The binder covered a patch of the DNA polymerase III chi subunit from Comamonadaceae where the ends of helices meet a long loop, exposing aromatic side chains, acidic residues and backbone groups. A minibinder of 75 residues lay across this surface, making contact through its first and second helices. All structures and binding outcomes described here were computed, and none was measured.

Target sequence: MTRIDFHSNVTDPCQYACRLLRKASSQGARVLVTVDAPLLAPLDQALWALGDTEFVPHCRSSDDPDMLAASPIVLHDAAGGALPAIEVAVLVNLSRQLPQGFERFERLIEILPTPEHDAEGVALARQRWKHYKDRGYALKNHVAGG

Starting binder sequence: MKEKELKKEEYIEAKHAFQELWIDFLKDHPNLSPEELQVMRKILLEELVALMKEGMSEEESIEEVKKLREELVRA

In silico complex, binder last:
């Protein structure tokens, strides 16, 4: 049954996601990331720009099947339809939507901005929290330090 | 010979070029530990950047790094 973790009050969701994805990749995890269209290019660029000789290997769900099968991180535009059919244990949600099909994953990680930056996005996330809680999923919230 | 400083864009271009050889490596070595993979990626990417700083073209630098990649797996 999917374990669901919320990371709330995140000042910079792109950079937070980069650190999380770097750590997950370093531990050998494969991750699918759902993200809203305005954030897709910034997140993609941030994964390349970690350091002069550092990046997180990744692709987009629109890339070649060979890339999808081998890449540690796959970025998926939340508006781009159903989640790609890849064998991945961890789903990270940066979008405002409930990721349809999340039940097939071992972990779902929700990353939420500060209310000051996106009050509507936080309100939508509270609706997702209630949705998961009402269905009996194990939920945990981690308040980011800013 | 003088080492040249790479621009931010050149570091990004190097990483884009590097990712293809890295993804191929991942496909061929599913049994290496995450720790081994991190060390190898660091060594290979640092060598790529060093060769380009010495003035080698990106294409030539990639080919040299592929040779080093093969040497590292044999060690």

Round 1 tested I23V in the binder's first helix, where Ile23 rested against the target's Met67. The mutation was predicted to weaken binding. Valine reached both Met67 and Ala70 of the target, and binder Lys27 traded its contact with Ala70 for a salt bridge to target Asp66, but binder Trp22 lost target Pro57. The shorter side chain may have filled the space less well.

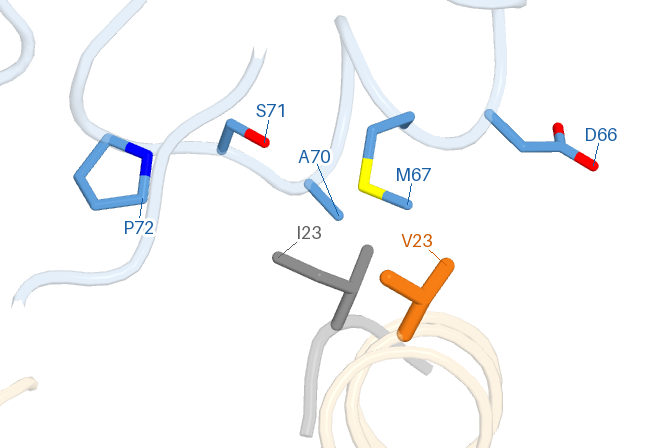
I23V near target Met67 and Ala70, with the old side chain in gray, the new one in orange and target residues in blue. Throughout, dashed lines are the polar contacts of just the one model drawn; a bond that most other predictions lack is treated as absent in the text.

Round 2 returned to the starting design for K27F, replacing a lysine that lay against target Ala70. Computed binding fell sharply, and the binder could not be placed reliably. A rigid aromatic ring may be a poor substitute for a flexible, charged chain so close to the target's Asp66.

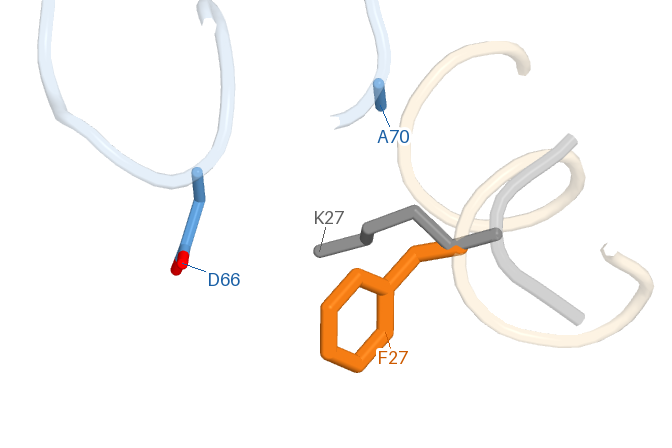
K27F with target Asp66 and Ala70.

In round 3, K15F changed a first-helix lysine that hydrogen-bonded to the backbone of target Trp48, Gly51 and Glu54 and packed against Trp48 and Phe55. It was predicted to destabilize the complex severely. No dependable binding arrangement emerged, plausibly because phenylalanine cannot donate hydrogen bonds to backbone carbonyls.

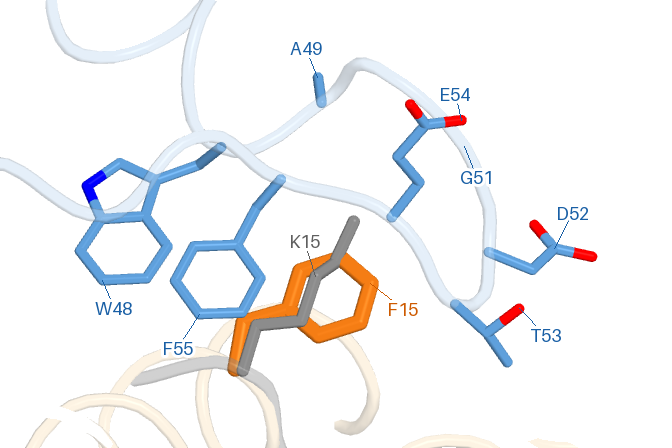
K15F laid onto the earlier design's pose, with target Trp48, Gly51, Glu54 and Phe55.

Round 4 replaced the same backbone-bonding lysine with glutamine, K15Q. Computed binding went down. The binder adopted a different pose, in which Gln15 touched target Trp48, Phe55 and Pro57 and bonded to the backbone of His58. Both substitutions suggested that the original site needed lysine's reach and charged tip.

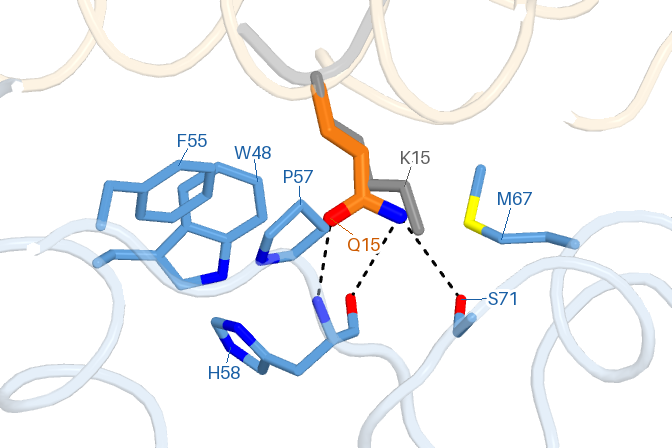
K15Q with the old binder laid onto the new pose, near target Trp48, Phe55, Pro57 and His58.

Round 5 introduced I23R at the binder's contact with target Met67. This was predicted to weaken binding greatly. The model gave no trustworthy pose to inspect, although a long, charged arginine would probably fit badly against this nonpolar spot.

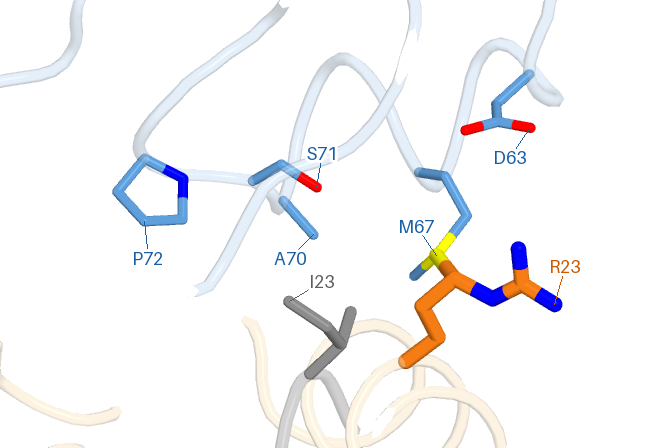
I23R with target Asp63, Met67, Ala70 and Pro72.

Round 6 tested Q19N. In the first helix, Gln19 packed against target Trp48 and Phe55 and hydrogen-bonded to the backbone of His58. Computed binding rose sharply, and this variant became the best design so far. Asparagine kept those contacts, while binder His16 gained a hydrogen bond to target Trp48 and binder Ile23 reached target Ala70. Carrying the same amide on a chain one carbon shorter may have let the helix settle more snugly.

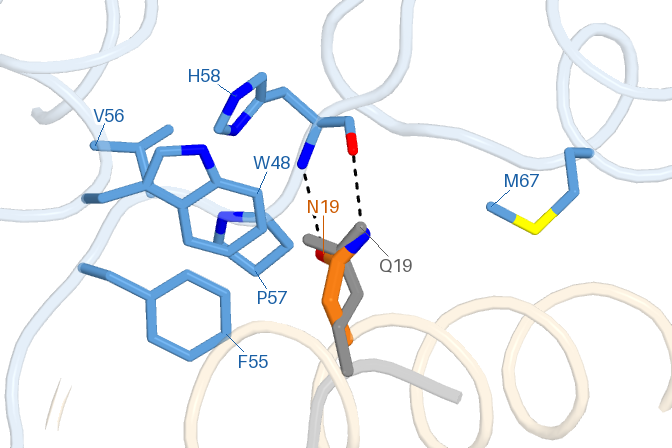
Q19N with target Trp48, Phe55 and His58.

Round 7 added F18L to the Q19N design, changing a first-helix ring that met target Phe55. The mutation was predicted to destabilize the complex. Leucine still touched Phe55, as binder Arg41 now did, but the binder lost the hydrogen bond from its His16 to target Trp48 and the contact from its Val49 to target Thr53. An aromatic face probably matched Phe55 better than a smaller, branched chain.

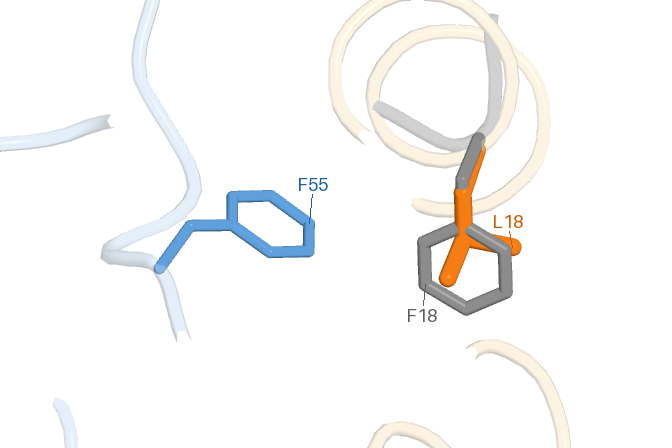
F18L beside target Phe55.

In round 8, H16K replaced a histidine that both packed against and hydrogen-bonded to target Trp48. It was predicted to strengthen binding, making Q19N/H16K the best design so far. Lysine kept the packing without the hydrogen bond, so the contacts alone did not explain the gain. Its positive charge may have suited the tryptophan ring or the acidic residues of the target's loop.

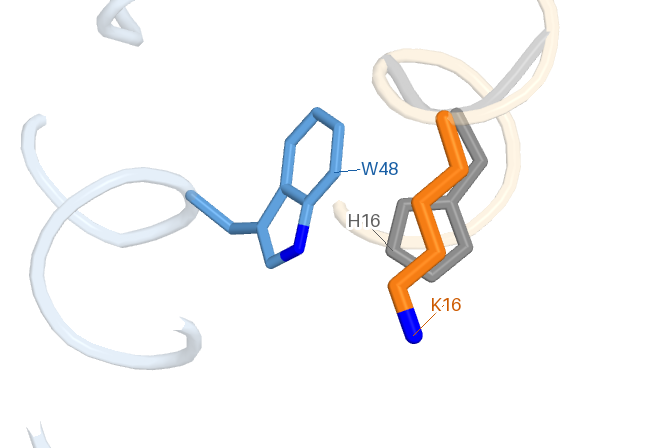
H16K beside target Trp48.

Round 9 applied D24K to Q19N/H16K, at a first-helix aspartate with no lasting target contact. Computed binding was essentially unchanged, and the mutation was not kept. Lys24 also stayed clear of the target, although binder Lys27 gained a salt bridge to target Asp66 and binder Gln38 touched target Ser26. Added positive charge apparently did little at this position.

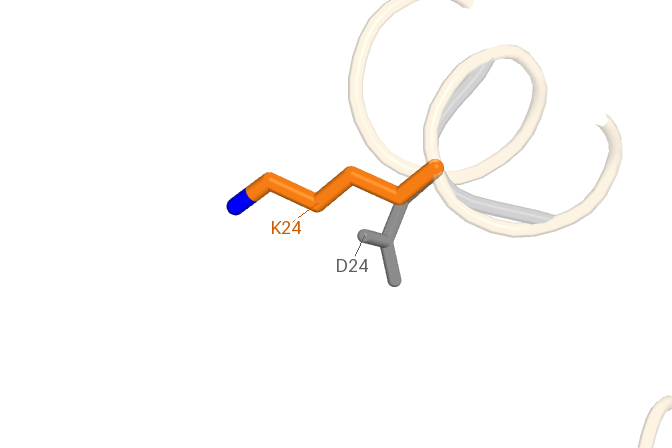
D24K, with no target residue close enough to be drawn.

Round 10 revisited F18L, now with Lys16 present, again removing the ring that lay against target Phe55. Once more, computed binding went down. Leu18 and Arg41 of the binder touched Phe55 and its Gln38 reached target Ser26, but its Val49 again lost target Thr53. Because this design had no His16 hydrogen bond to lose, the repeated decline pointed toward the ring itself.

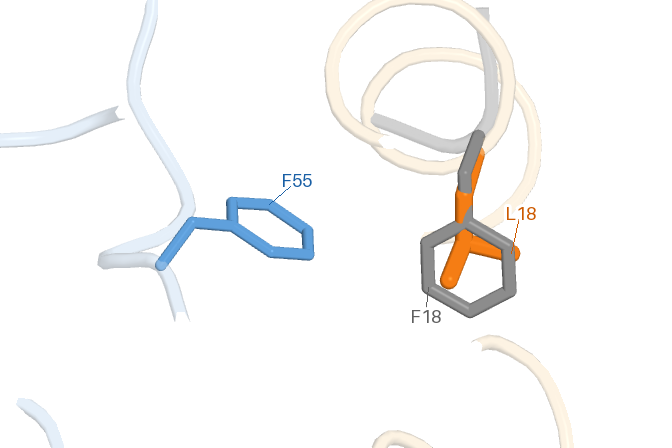
F18L in the Lys16 design, beside target Phe55.

Round 11 tried I23L, where the isoleucine now touched target Met67, Ala70 and Ser71. Predicted binding held about level, so isoleucine stayed. Leucine kept Met67 and Ser71 but not Ala70. Binder Leu26 and Lys27 lost target Pro72 and Ala70, respectively, while binder Gln38 gained target Ser26. Set beside valine and arginine, this result suggested that size and nonpolar character mattered more than branching.

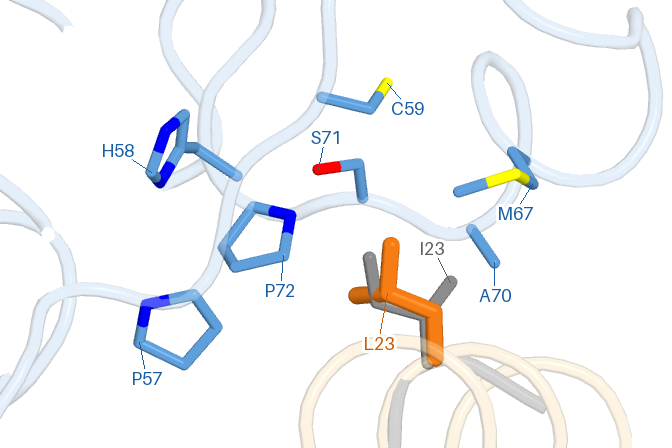
I23L with target Met67, Ala70, Ser71 and Pro72.

Round 12 moved to the second helix with V49I, enlarging a valine that rested on target Thr53. The predicted stability of the complex hardly changed, and the mutation was set aside. Isoleucine kept the contact, and binder Arg41 gained a hydrogen bond to the backbone of target Phe55. The extra carbon seemingly had little to fill.

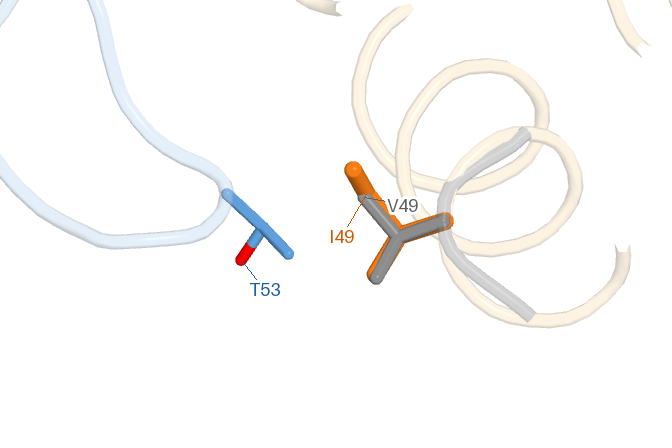
V49I beside target Thr53.

In round 13, L45I altered a second-helix leucine that touched target Thr53 and Phe55. Computed binding stayed about the same, and leucine was retained. Isoleucine reached only Thr53, which binder Glu46 no longer touched, while binder Lys15 gained packing against target Asp52 and Thr53. These small rearrangements may have offset one another.

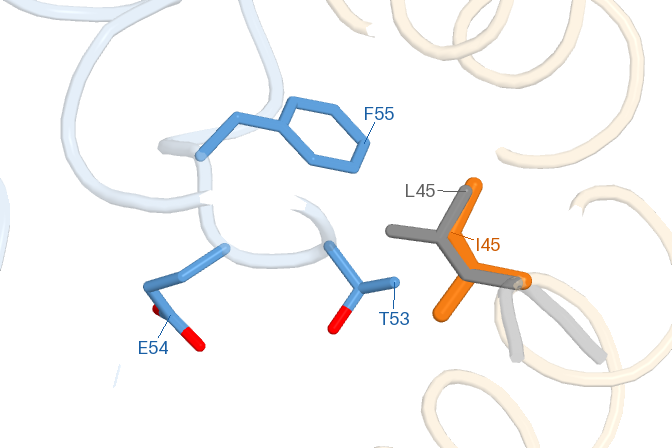
L45I with target Thr53 and Phe55.

Round 14 tested V49S, putting a small polar residue in place of the binder valine against target Thr53. No appreciable change in binding was predicted, and valine remained. Serine only grazed Thr53, and binder Glu46 lost contact with it. Since neither enlarging nor shrinking position 49 mattered, its packing probably contributed little.

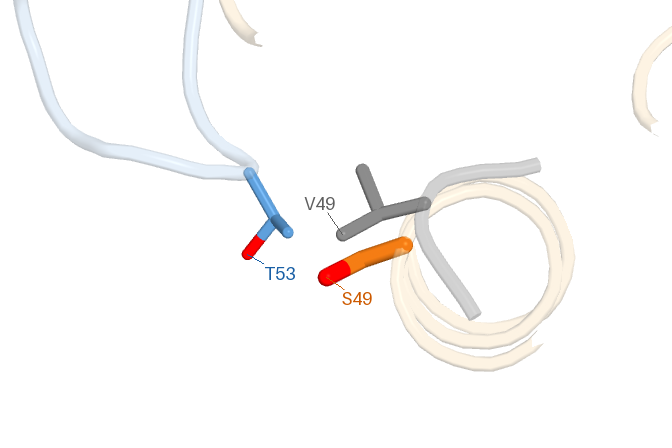
V49S beside target Thr53.

Round 15 reversed a charge with K16E, at the binder lysine lying against target Trp48. This was predicted to weaken binding. Glutamate still packed against Trp48, and binder Gln38 gained target Ser26, so lost contacts were not the explanation. Lysine's advantage over both histidine and glutamate was consistent with a preference for positive charge here.

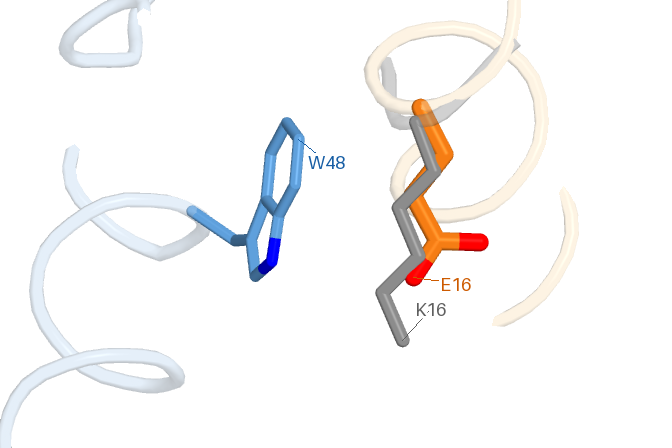
K16E beside target Trp48.

Round 16 made L45T, shortening the binder leucine that spanned target Thr53 and Phe55. Computed binding was similar to that of the best design so far, and the mutation was not adopted. Threonine touched only Thr53, while binder Arg41 hydrogen-bonded to the backbone of target Phe55. As with isoleucine, giving up this position's contact with Phe55 appeared tolerable.

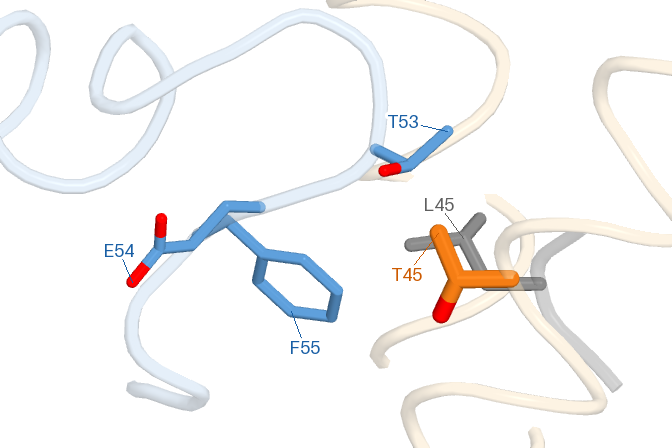
L45T with target Thr53 and Phe55.

The best design overall was Q19N/H16K. It was predicted to bind far more strongly than the starting design, with a confidently modeled interface.

Final binder sequence: MKEKELKKEEYIEAKKAFNELWIDFLKDHPNLSPEELQVMRKILLEELVALMKEGMSEEESIEEVKKLREELVRA

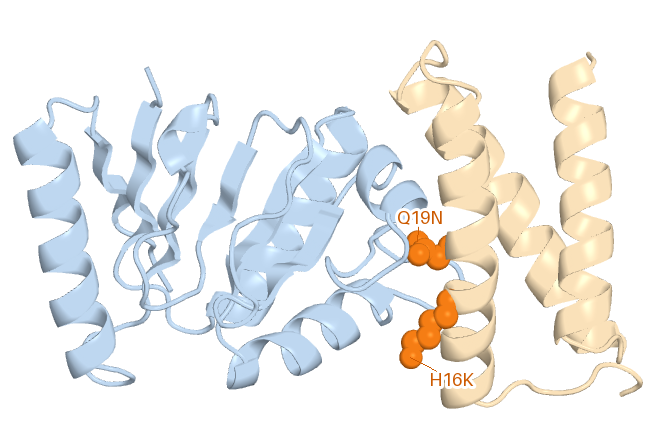
The whole final complex, with the target in pale blue, the binder in pale orange and the mutated side chains Lys16 and Asn19 as orange spheres.

Against this target, the predictions favored an interface carried by the binder's first helix, centered on target Trp48, Phe55 and the neighboring backbone. They favored lysine at binder position 15 to bond to that backbone, a positive side chain at 16 beside Trp48, an aromatic ring at 18 against Phe55, and the short amide of asparagine at 19 to meet the backbone of His58. Toward target Met67 and Ala70, they favored isoleucine or leucine at binder position 23 and lysine over phenylalanine at 27.

The changes to avoid, by the same predictions, were replacing the binder's Lys15, placing an acid at 16, exchanging the ring at 18 for leucine, shrinking or charging 23, and adding a ring at 27. Binder positions 24, 45 and 49 tolerated the substitutions tried but offered no computed gain.